# Mutating a minibinder against a bacterial transglutaminase-like protein

The target is a bacterial transglutaminase-like domain-containing protein.

Target sequence: MIRLCSRFVVPRIRVYRVPHGSAGTLVTARMIARLIREGAKDFYVRQKAIQIFRGYGVLPKNRFGEVVALFDWVKKNIRYTRDIFRTELLHSARRMLELRAGDCDDMTILLGAMLMSTGHPVRLALAGFRPHKPHAYSHIYLEVNVRGGWLALDPTMPFSLGWAPPALWKRVCEVEKEEMKCSSETG

Starting minibinder: QRFSFSISPPIMKGLSPSERRELLAFMEESQAGAEEFDERFEEIAAEDGDDSDYEFEELFEKFAELFNQ

Modelled complex:
Amino acid sequence: MIRLCSRFVVPRIRVYRVPHGSAGTLVTARMIARLIREGAKDFYVRQKAIQIFRGYGVLPKNRFGEVVALFDWVKKNIRYTRDIFRTELLHSARRMLELRAGDCDDMTILLGAMLMSTGHPVRLALAGFRPHKPHAYSHIYLEVNVRGGWLALDPTMPFSLGWAPPALWKRVCEVEKEEMKCSSETG
Amino acid sequence: QRFSFSISPPIMKGLSPSERRELLAFMEESQAGAEEFDERFEEIAAEDGDDSDYEFEELFEKFAELFNQ
């Protein structure tokens, strides 16, 4: 895998190639976190999130209902695909709203950006599944803070709020700060 | 043992009764699919072979595509 030069990244689309294994997962996580932060500052993304709340009839101050609405909307309105515009692309949240299709990383970017734009703290979880390869993270998913606890959200999977892959190794990484600090590894 | 989602106690404690009912109803609706995923996941994990990372990726992609429109 070759990392593509980010100097010429189009604002709506970021092109990258993923290194193997855990190094590639961390690179991908950093790119996802950056696109979440950028999307959270995009008025188009925030206004879409508010439109979604209105369409779901989410009442004022119903913070949990906001999380449910955004999660459900992304699952129902964004088609999962590996192949759209594809070899190595991450899409900005705005571009995902325009395309209405993307892979798991793209859907995570959109959901995270809409949550963060509406005041819901988010973080990334890196999951490893190999019993004999500690710290070999191969999957990334989103968590949202609800009432002081972290609720797993994977909008690509056909499962509810709170489902997370059964990771043997997990690391959580901040999204809100430009320096993405990650927790100590746990197993 | 029954498969069930792990919901942290702080989340459950912070939710209203109606919010808890809603979350639990969502989880129940997904339970059969999540149990199937976990079963296939455990098969791959038990093998722990050279191809396991690829097999995990294929498992995720299979389930992500299964419920597309």

Every structure and binding effect described here is computed, not measured.

## 1. What does F5W+F26L do?

Prediction: The variant is a better predicted binder than the starting design and becomes the parent sequence. In the binder's opening loop, F5 rests against target W163, and the larger tryptophan also reaches G162. Binder S6 gains a backbone hydrogen bond to that glycine. In helix 2, L26 only grazes target V68 and L161, where F26 made firm contact. The loop therefore seems the likelier source of the gain, though neither mutation is tested alone.

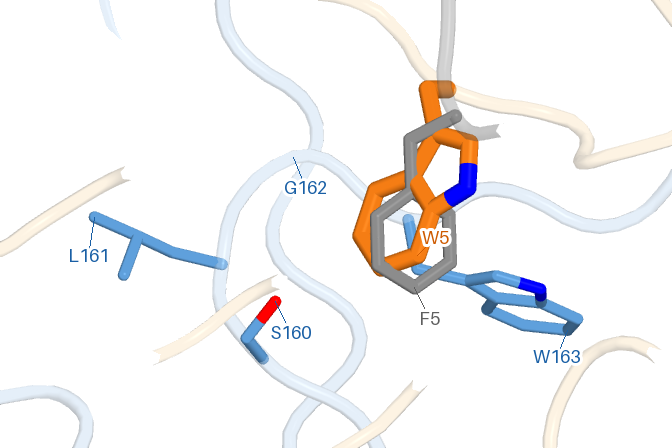
F5W beside target S160, L161, G162 and W163, with the old side chain gray, the new one orange and target residues blue. Here and below, any dashes link polar atoms that lie close in one sampled model; the text counts only contacts that most of the models share.

## 2. How does E22Y+F41Y fare?

Prediction: It scores far below the parent sequence and is dropped. Within helix 2, E22 skims target F64 and V68, while F41 nestles against target F129 and P166. The variant cannot be placed reliably on the target, so there are no new contacts to explain the loss.

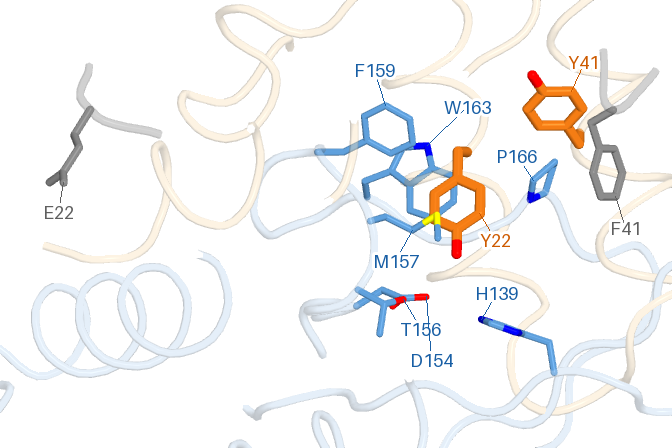
E22Y+F41Y overlaid on the parent's pose, near target residues including H139, M157, F159 and P166.

## 3. What comes of E42L+A45Q?

Prediction: This pair scores above the parent sequence and is carried forward. Neither helix 2 position had a lasting contact before. Now L42 meets target P166, while Q45 hydrogen-bonds to the backbone of target F129 and P166 and lies against P131 and L168. Leucine suits a nonpolar proline ring, and glutamine offers reach and an amide that alanine lacks, so either could contribute.

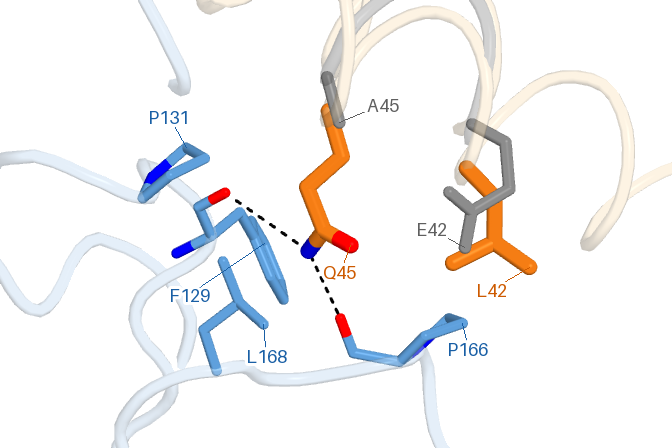
E42L+A45Q with target F129, P131, P166 and L168.

## 4. Does D48E matter?

Prediction: The result is a far poorer predicted binder, so D48 stays. From the loop between helices 2 and 3, D48 forms a salt bridge with target R130, touches P131 and hydrogen-bonds to H132. E48 holds none of these, and the binder shifts position. The charge is unchanged, which suggests that side-chain length matters here.

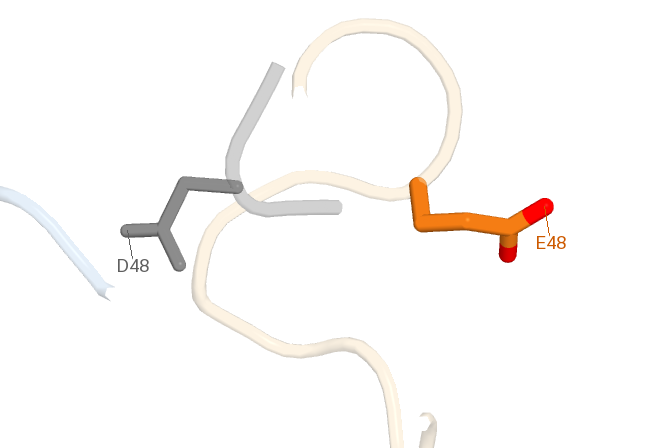
D48E with the parent overlaid on the variant's pose and no target residue near enough to draw.

## 5. What about A64H?

Prediction: It scores about level with the parent sequence and is not kept. A64 in helix 3 sits against target Y80 and T156, and histidine adds hydrogen bonds to both. Those bonds may only repay the cost of taking a polar ring out of water.

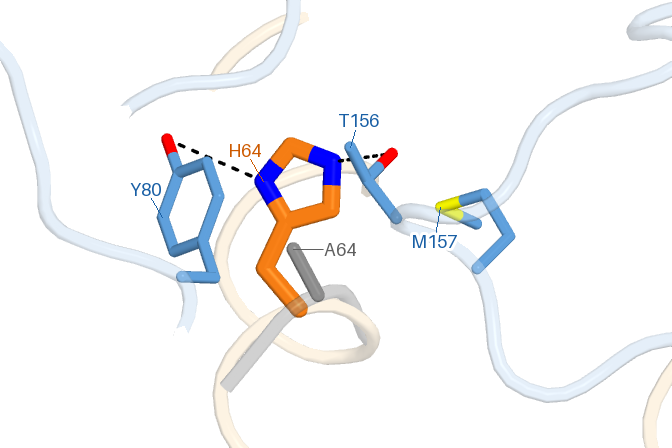
A64H with target Y80, T156 and M157.

## 6. What is the effect of E19L?

Prediction: The variant scores far below the parent sequence and is set aside. E19 in helix 2 lies against target F64 and pairs with R147. Leucine cannot form that salt bridge and instead meets target Y56, V68 and A69. Binder G14 and L15 also lose their hold on target R147 and F64, respectively, so the glutamate probably helps position this whole stretch.

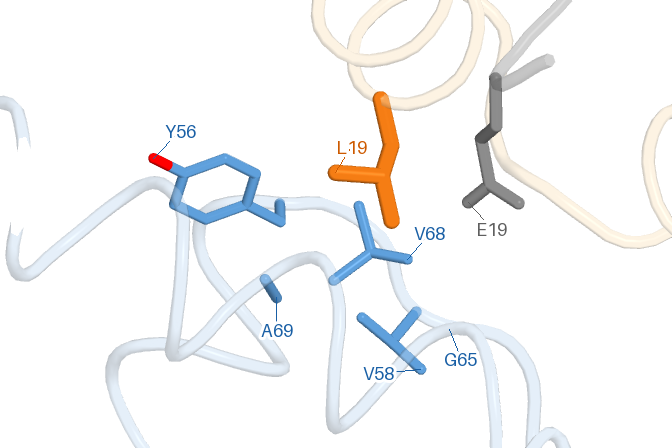
E19L with target Y56, V58, G65, V68 and A69, the parent overlaid on the variant's pose.

## 7. How does W5Y+I11V compare?

Prediction: Predicted binding is essentially unchanged, and the parent sequence stays. In the opening loop, Y5 loses the contact with target W163. In helix 1, I11 spans target G149, W150 and L151, while the shorter valine reaches only G149. The contacts do not explain why these losses are tolerated.

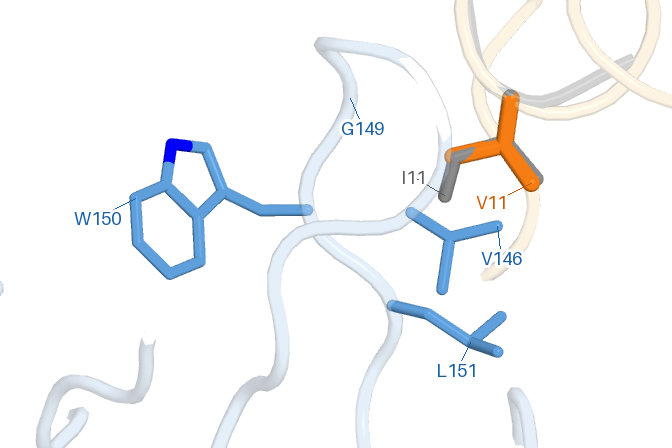
I11V with target V146, G149, W150 and L151.

## 8. What does G33L change?

Prediction: It is neither a better nor a poorer predicted binder, so G33 remains. This helix 2 glycine only brushes target F159, whereas leucine covers both P158 and F159. Binder F67 meanwhile loses touch with target K75 and M157, which may offset the added contact.

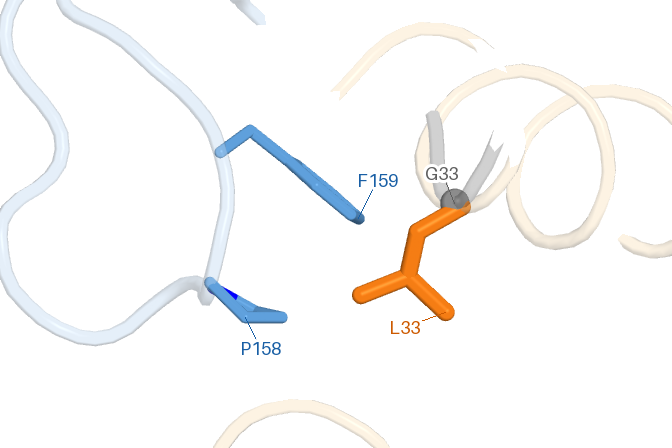
G33L with target P158 and F159.

## 9. What happens with W5Y+E57D?

Prediction: The pair scores below the parent sequence and is discarded. Y5 keeps the loop against target W163, adds G162 and hydrogen-bonds to S160. Position 57 in helix 3 has no stable contact with either side chain. Elsewhere, binder D48 loses its salt bridge to target R130, and binder Q45 lets go of target P131 and P166. These indirect losses may explain the decline, but cannot be assigned to one mutation.

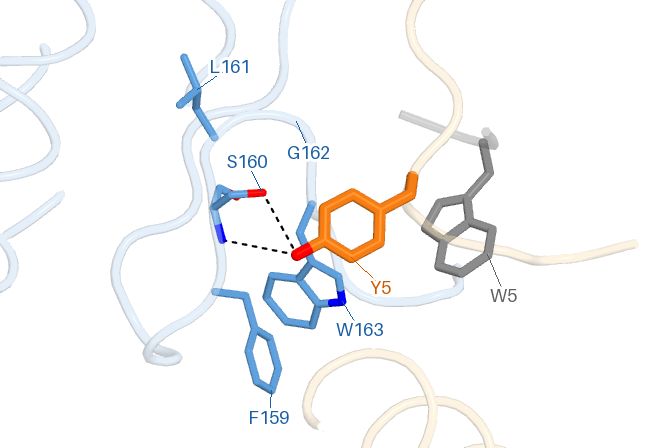
W5Y with target F159 through W163, the parent overlaid on the variant's pose.

## 10. Does F3Y make a difference?

Prediction: It scores much like the parent sequence and is not adopted. Neither ring at this opening-loop position engages the target steadily, so the added hydroxyl apparently finds no partner.

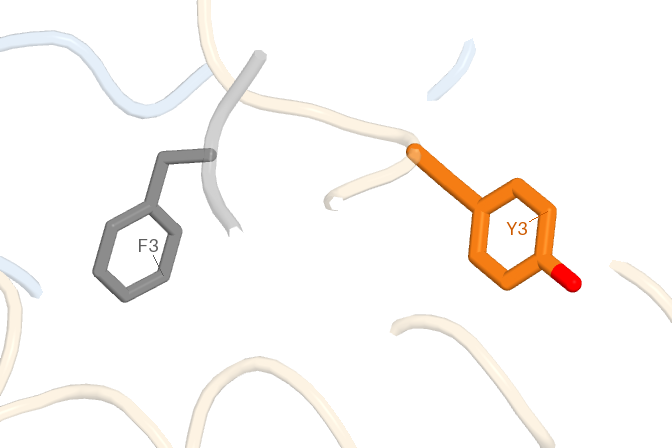
F3Y with the parent overlaid on the variant's pose and no target residue within drawing range.

## 11. Where does S6L+E22W land?

Prediction: This is a far poorer predicted binder, and both mutations are dropped. S6 in the opening loop hydrogen-bonds to the backbone of target G162, which leucine, lacking a hydroxyl, hardly reaches. In helix 2, W22 presses against target F64, G65 and V68, a patch E22 only skimmed. Binder I7 and Q45 also lose contacts. The lost hydrogen bond is a plausible cause, but so is the new bulk at position 22.

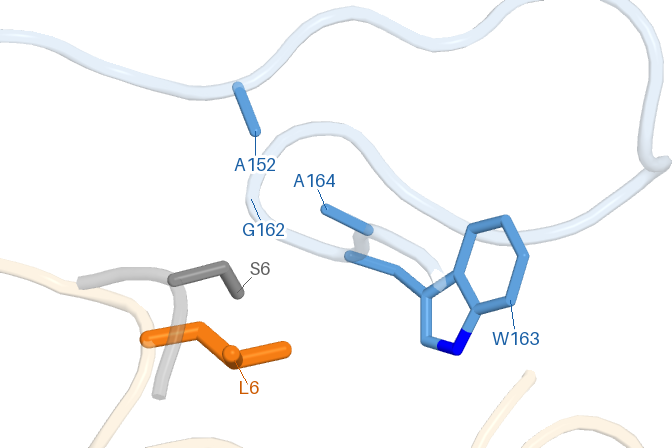
S6L with target A152, G162, W163 and A164.

## 12. How does F3M fare?

Prediction: The variant roughly ties with the parent sequence, which is retained. Unlike F3, the flexible methionine settles against target P166, and neighboring binder S4 gains a backbone hydrogen bond with target A164. Contacts so near the end of the chain may add little by themselves.

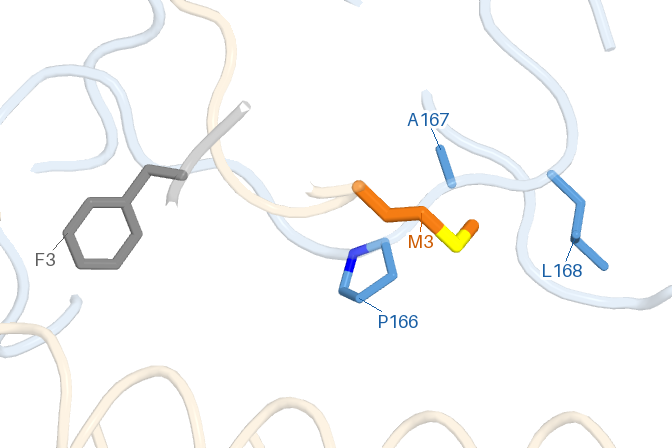
F3M with target P166, A167 and L168, the parent overlaid on the variant's pose.

## 13. What does F67A do?

Prediction: It is a better predicted binder and becomes the parent sequence. Near the end of helix 3, F67 contacts target K75, M157 and P158, while alanine keeps only P158. In the opening loop, binder F3, S4 and W5 gain contacts with target P166, A164 and G162, respectively. Removing the ring may let the binder seat more comfortably, though similar loop contacts brought no gain with F3M.

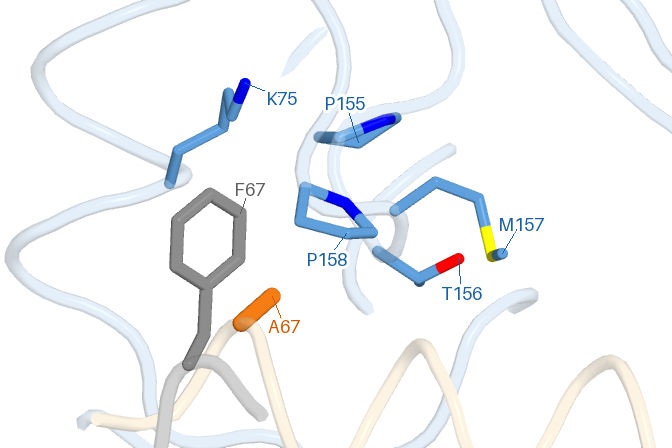
F67A with target K75 and P155 through P158.

## 14. What comes of F3Y+A34L?

Prediction: Together they score below the parent sequence and are not kept. F3 now rests on target P166, which tyrosine only grazes. In helix 2, L34 contacts target F159 as alanine did, but nearby binder S30 loses its hydrogen bond to the backbone of target S160. Crowding by leucine is possible. F3Y cannot be ruled out, however, since its neutral result came when F3 had no contact to lose.

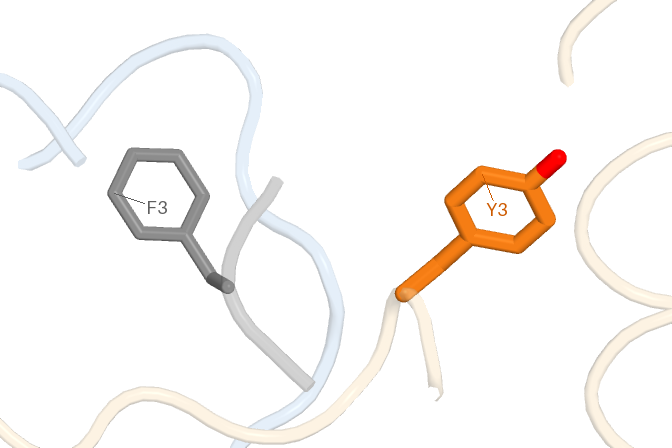
F3Y with the parent overlaid on the variant's pose and no target residue close enough to show.

## 15. What is the effect of I11S+N68I?

Prediction: The variant is a far poorer predicted binder and is set aside. I11 in helix 1 fits against target V146, G149, W150 and L151, a patch the small, polar serine scarcely touches. In helix 3, N68 contacts target R79 and hydrogen-bonds to the Y80 backbone, a bond isoleucine's side chain cannot make. The binder shifts, plausibly because both a nonpolar and a polar anchor are weakened.

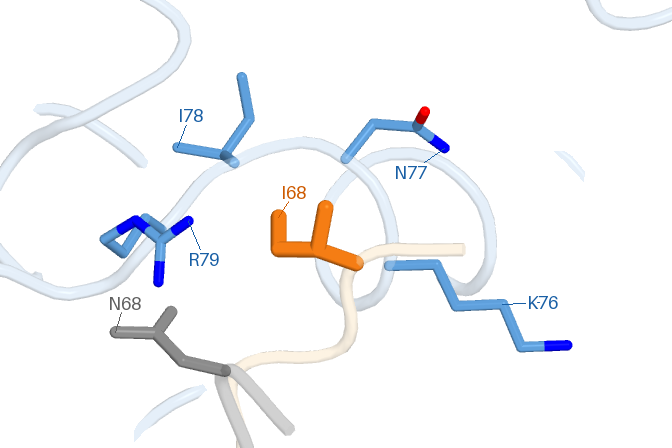
N68I with target K76, N77, I78 and R79, the parent overlaid on the variant's pose.

## 16. What about Q45D+F60N?

Prediction: It scores far below the parent sequence, which stands. Q45 in helix 2 hydrogen-bonds to the backbone of target F129, and F60 in helix 3 sits among target F129, H139, M157 and P165. No dependable placement emerges for the variant, so any explanation is tentative. Aspartate lacks glutamine's reach and hydrogen-bond donor, while asparagine is a poor substitute for a large nonpolar ring.

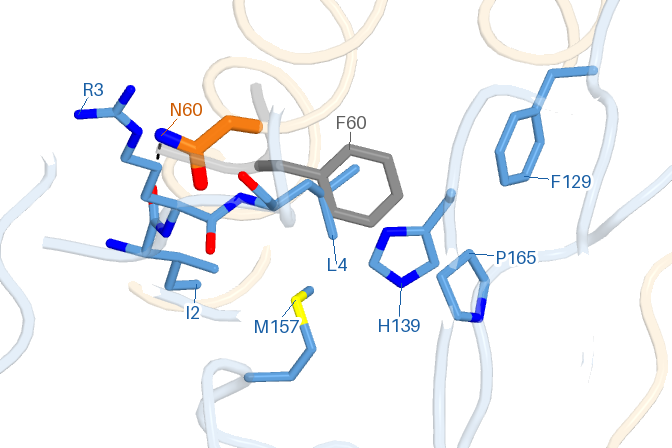
F60N with target residues including F129, H139, M157 and P165.

## 17. How does F56L+F63Y compare?

Prediction: The two designs score about the same, so the parent sequence stays. Both helix 3 positions keep their partners: target F129 for L56, and target M157, P158 and F159 for Y63. These surfaces seem to accept some variety in side chains that can still cover them.

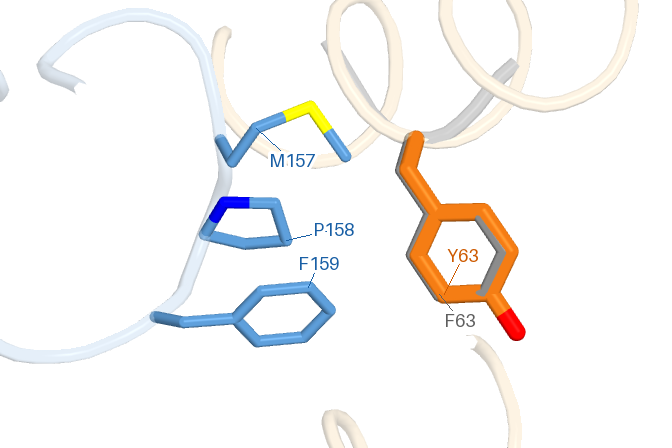
F63Y with target M157, P158 and F159.

## 18. What happens with I11L+F56Y?

Prediction: This is a comparable predicted binder, and it is not carried forward. In helix 1, L11 keeps target V146, G149 and L151 but loses W150. In helix 3, Y56 stays against target F129 and adds a hydrogen bond to its backbone. Small gains and losses may cancel.

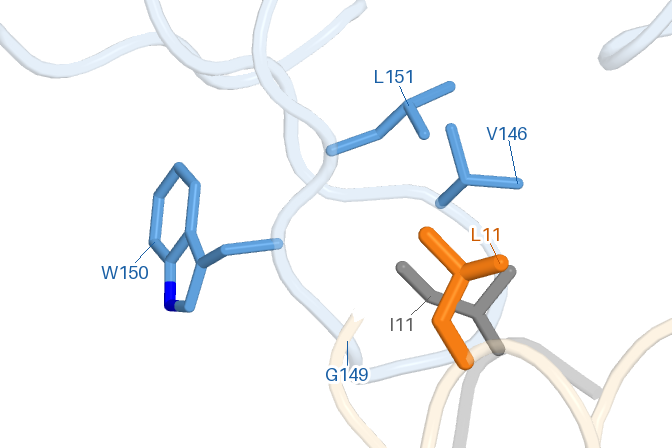
I11L with target V146, G149, W150 and L151.

## What this target wants from a binder

The best design carries F5W+F26L+E42L+A45Q+F67A. It is a far better predicted binder than the starting design, and its interface is modelled with confidence.

Final sequence: QRFSWSISPPIMKGLSPSERRELLALMEESQAGAEEFDERFLEIQAEDGDDSDYEFEELFEKFAELANQ

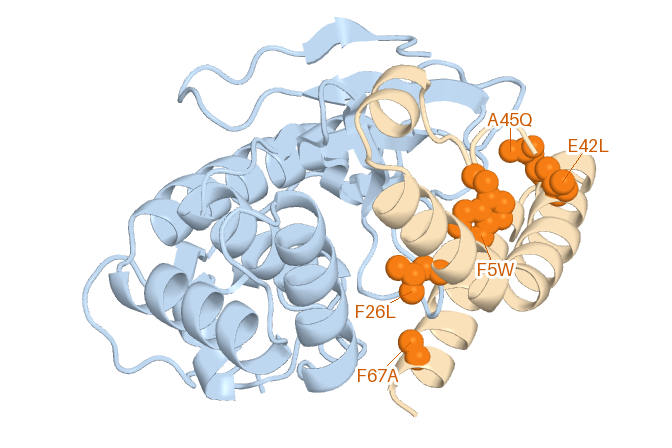
The final complex, with the target pale blue, the binder pale orange and side chains that differ from the start as orange spheres.

The predictions favor a broad nonpolar face. Binder F37, F41, F56, F60 and F63 cover the target around F129, M157, F159 and P166, while binder I11 covers target V146 and G149 through L151. In paired mutations, position 11 tolerates valine or leucine, position 56 leucine or tyrosine, and position 63 tyrosine.

Around that face, they favor well-placed polar side chains: binder E19 for target R147, the short acid D48 for target R130, and the amides Q45 and N68 for the target backbone at F129 and Y80. Alanine is preferred to phenylalanine at binder position 67. W5 with L26, and L42 with Q45, are supported only as pairs, and of these W5 and Q45 hold steady contacts in the final complex.

The clearest mutations to avoid are E19L and D48E, each very costly to predicted binding on its own. Paired results also argue for caution with aromatics at binder position 22, tyrosine at 41, leucine at 6 or 34, small polar residues at 11 or 60, and loss of the amide at 45 or 68. Extra contact alone, as with G33L or A64H, does not ensure a better predicted binder.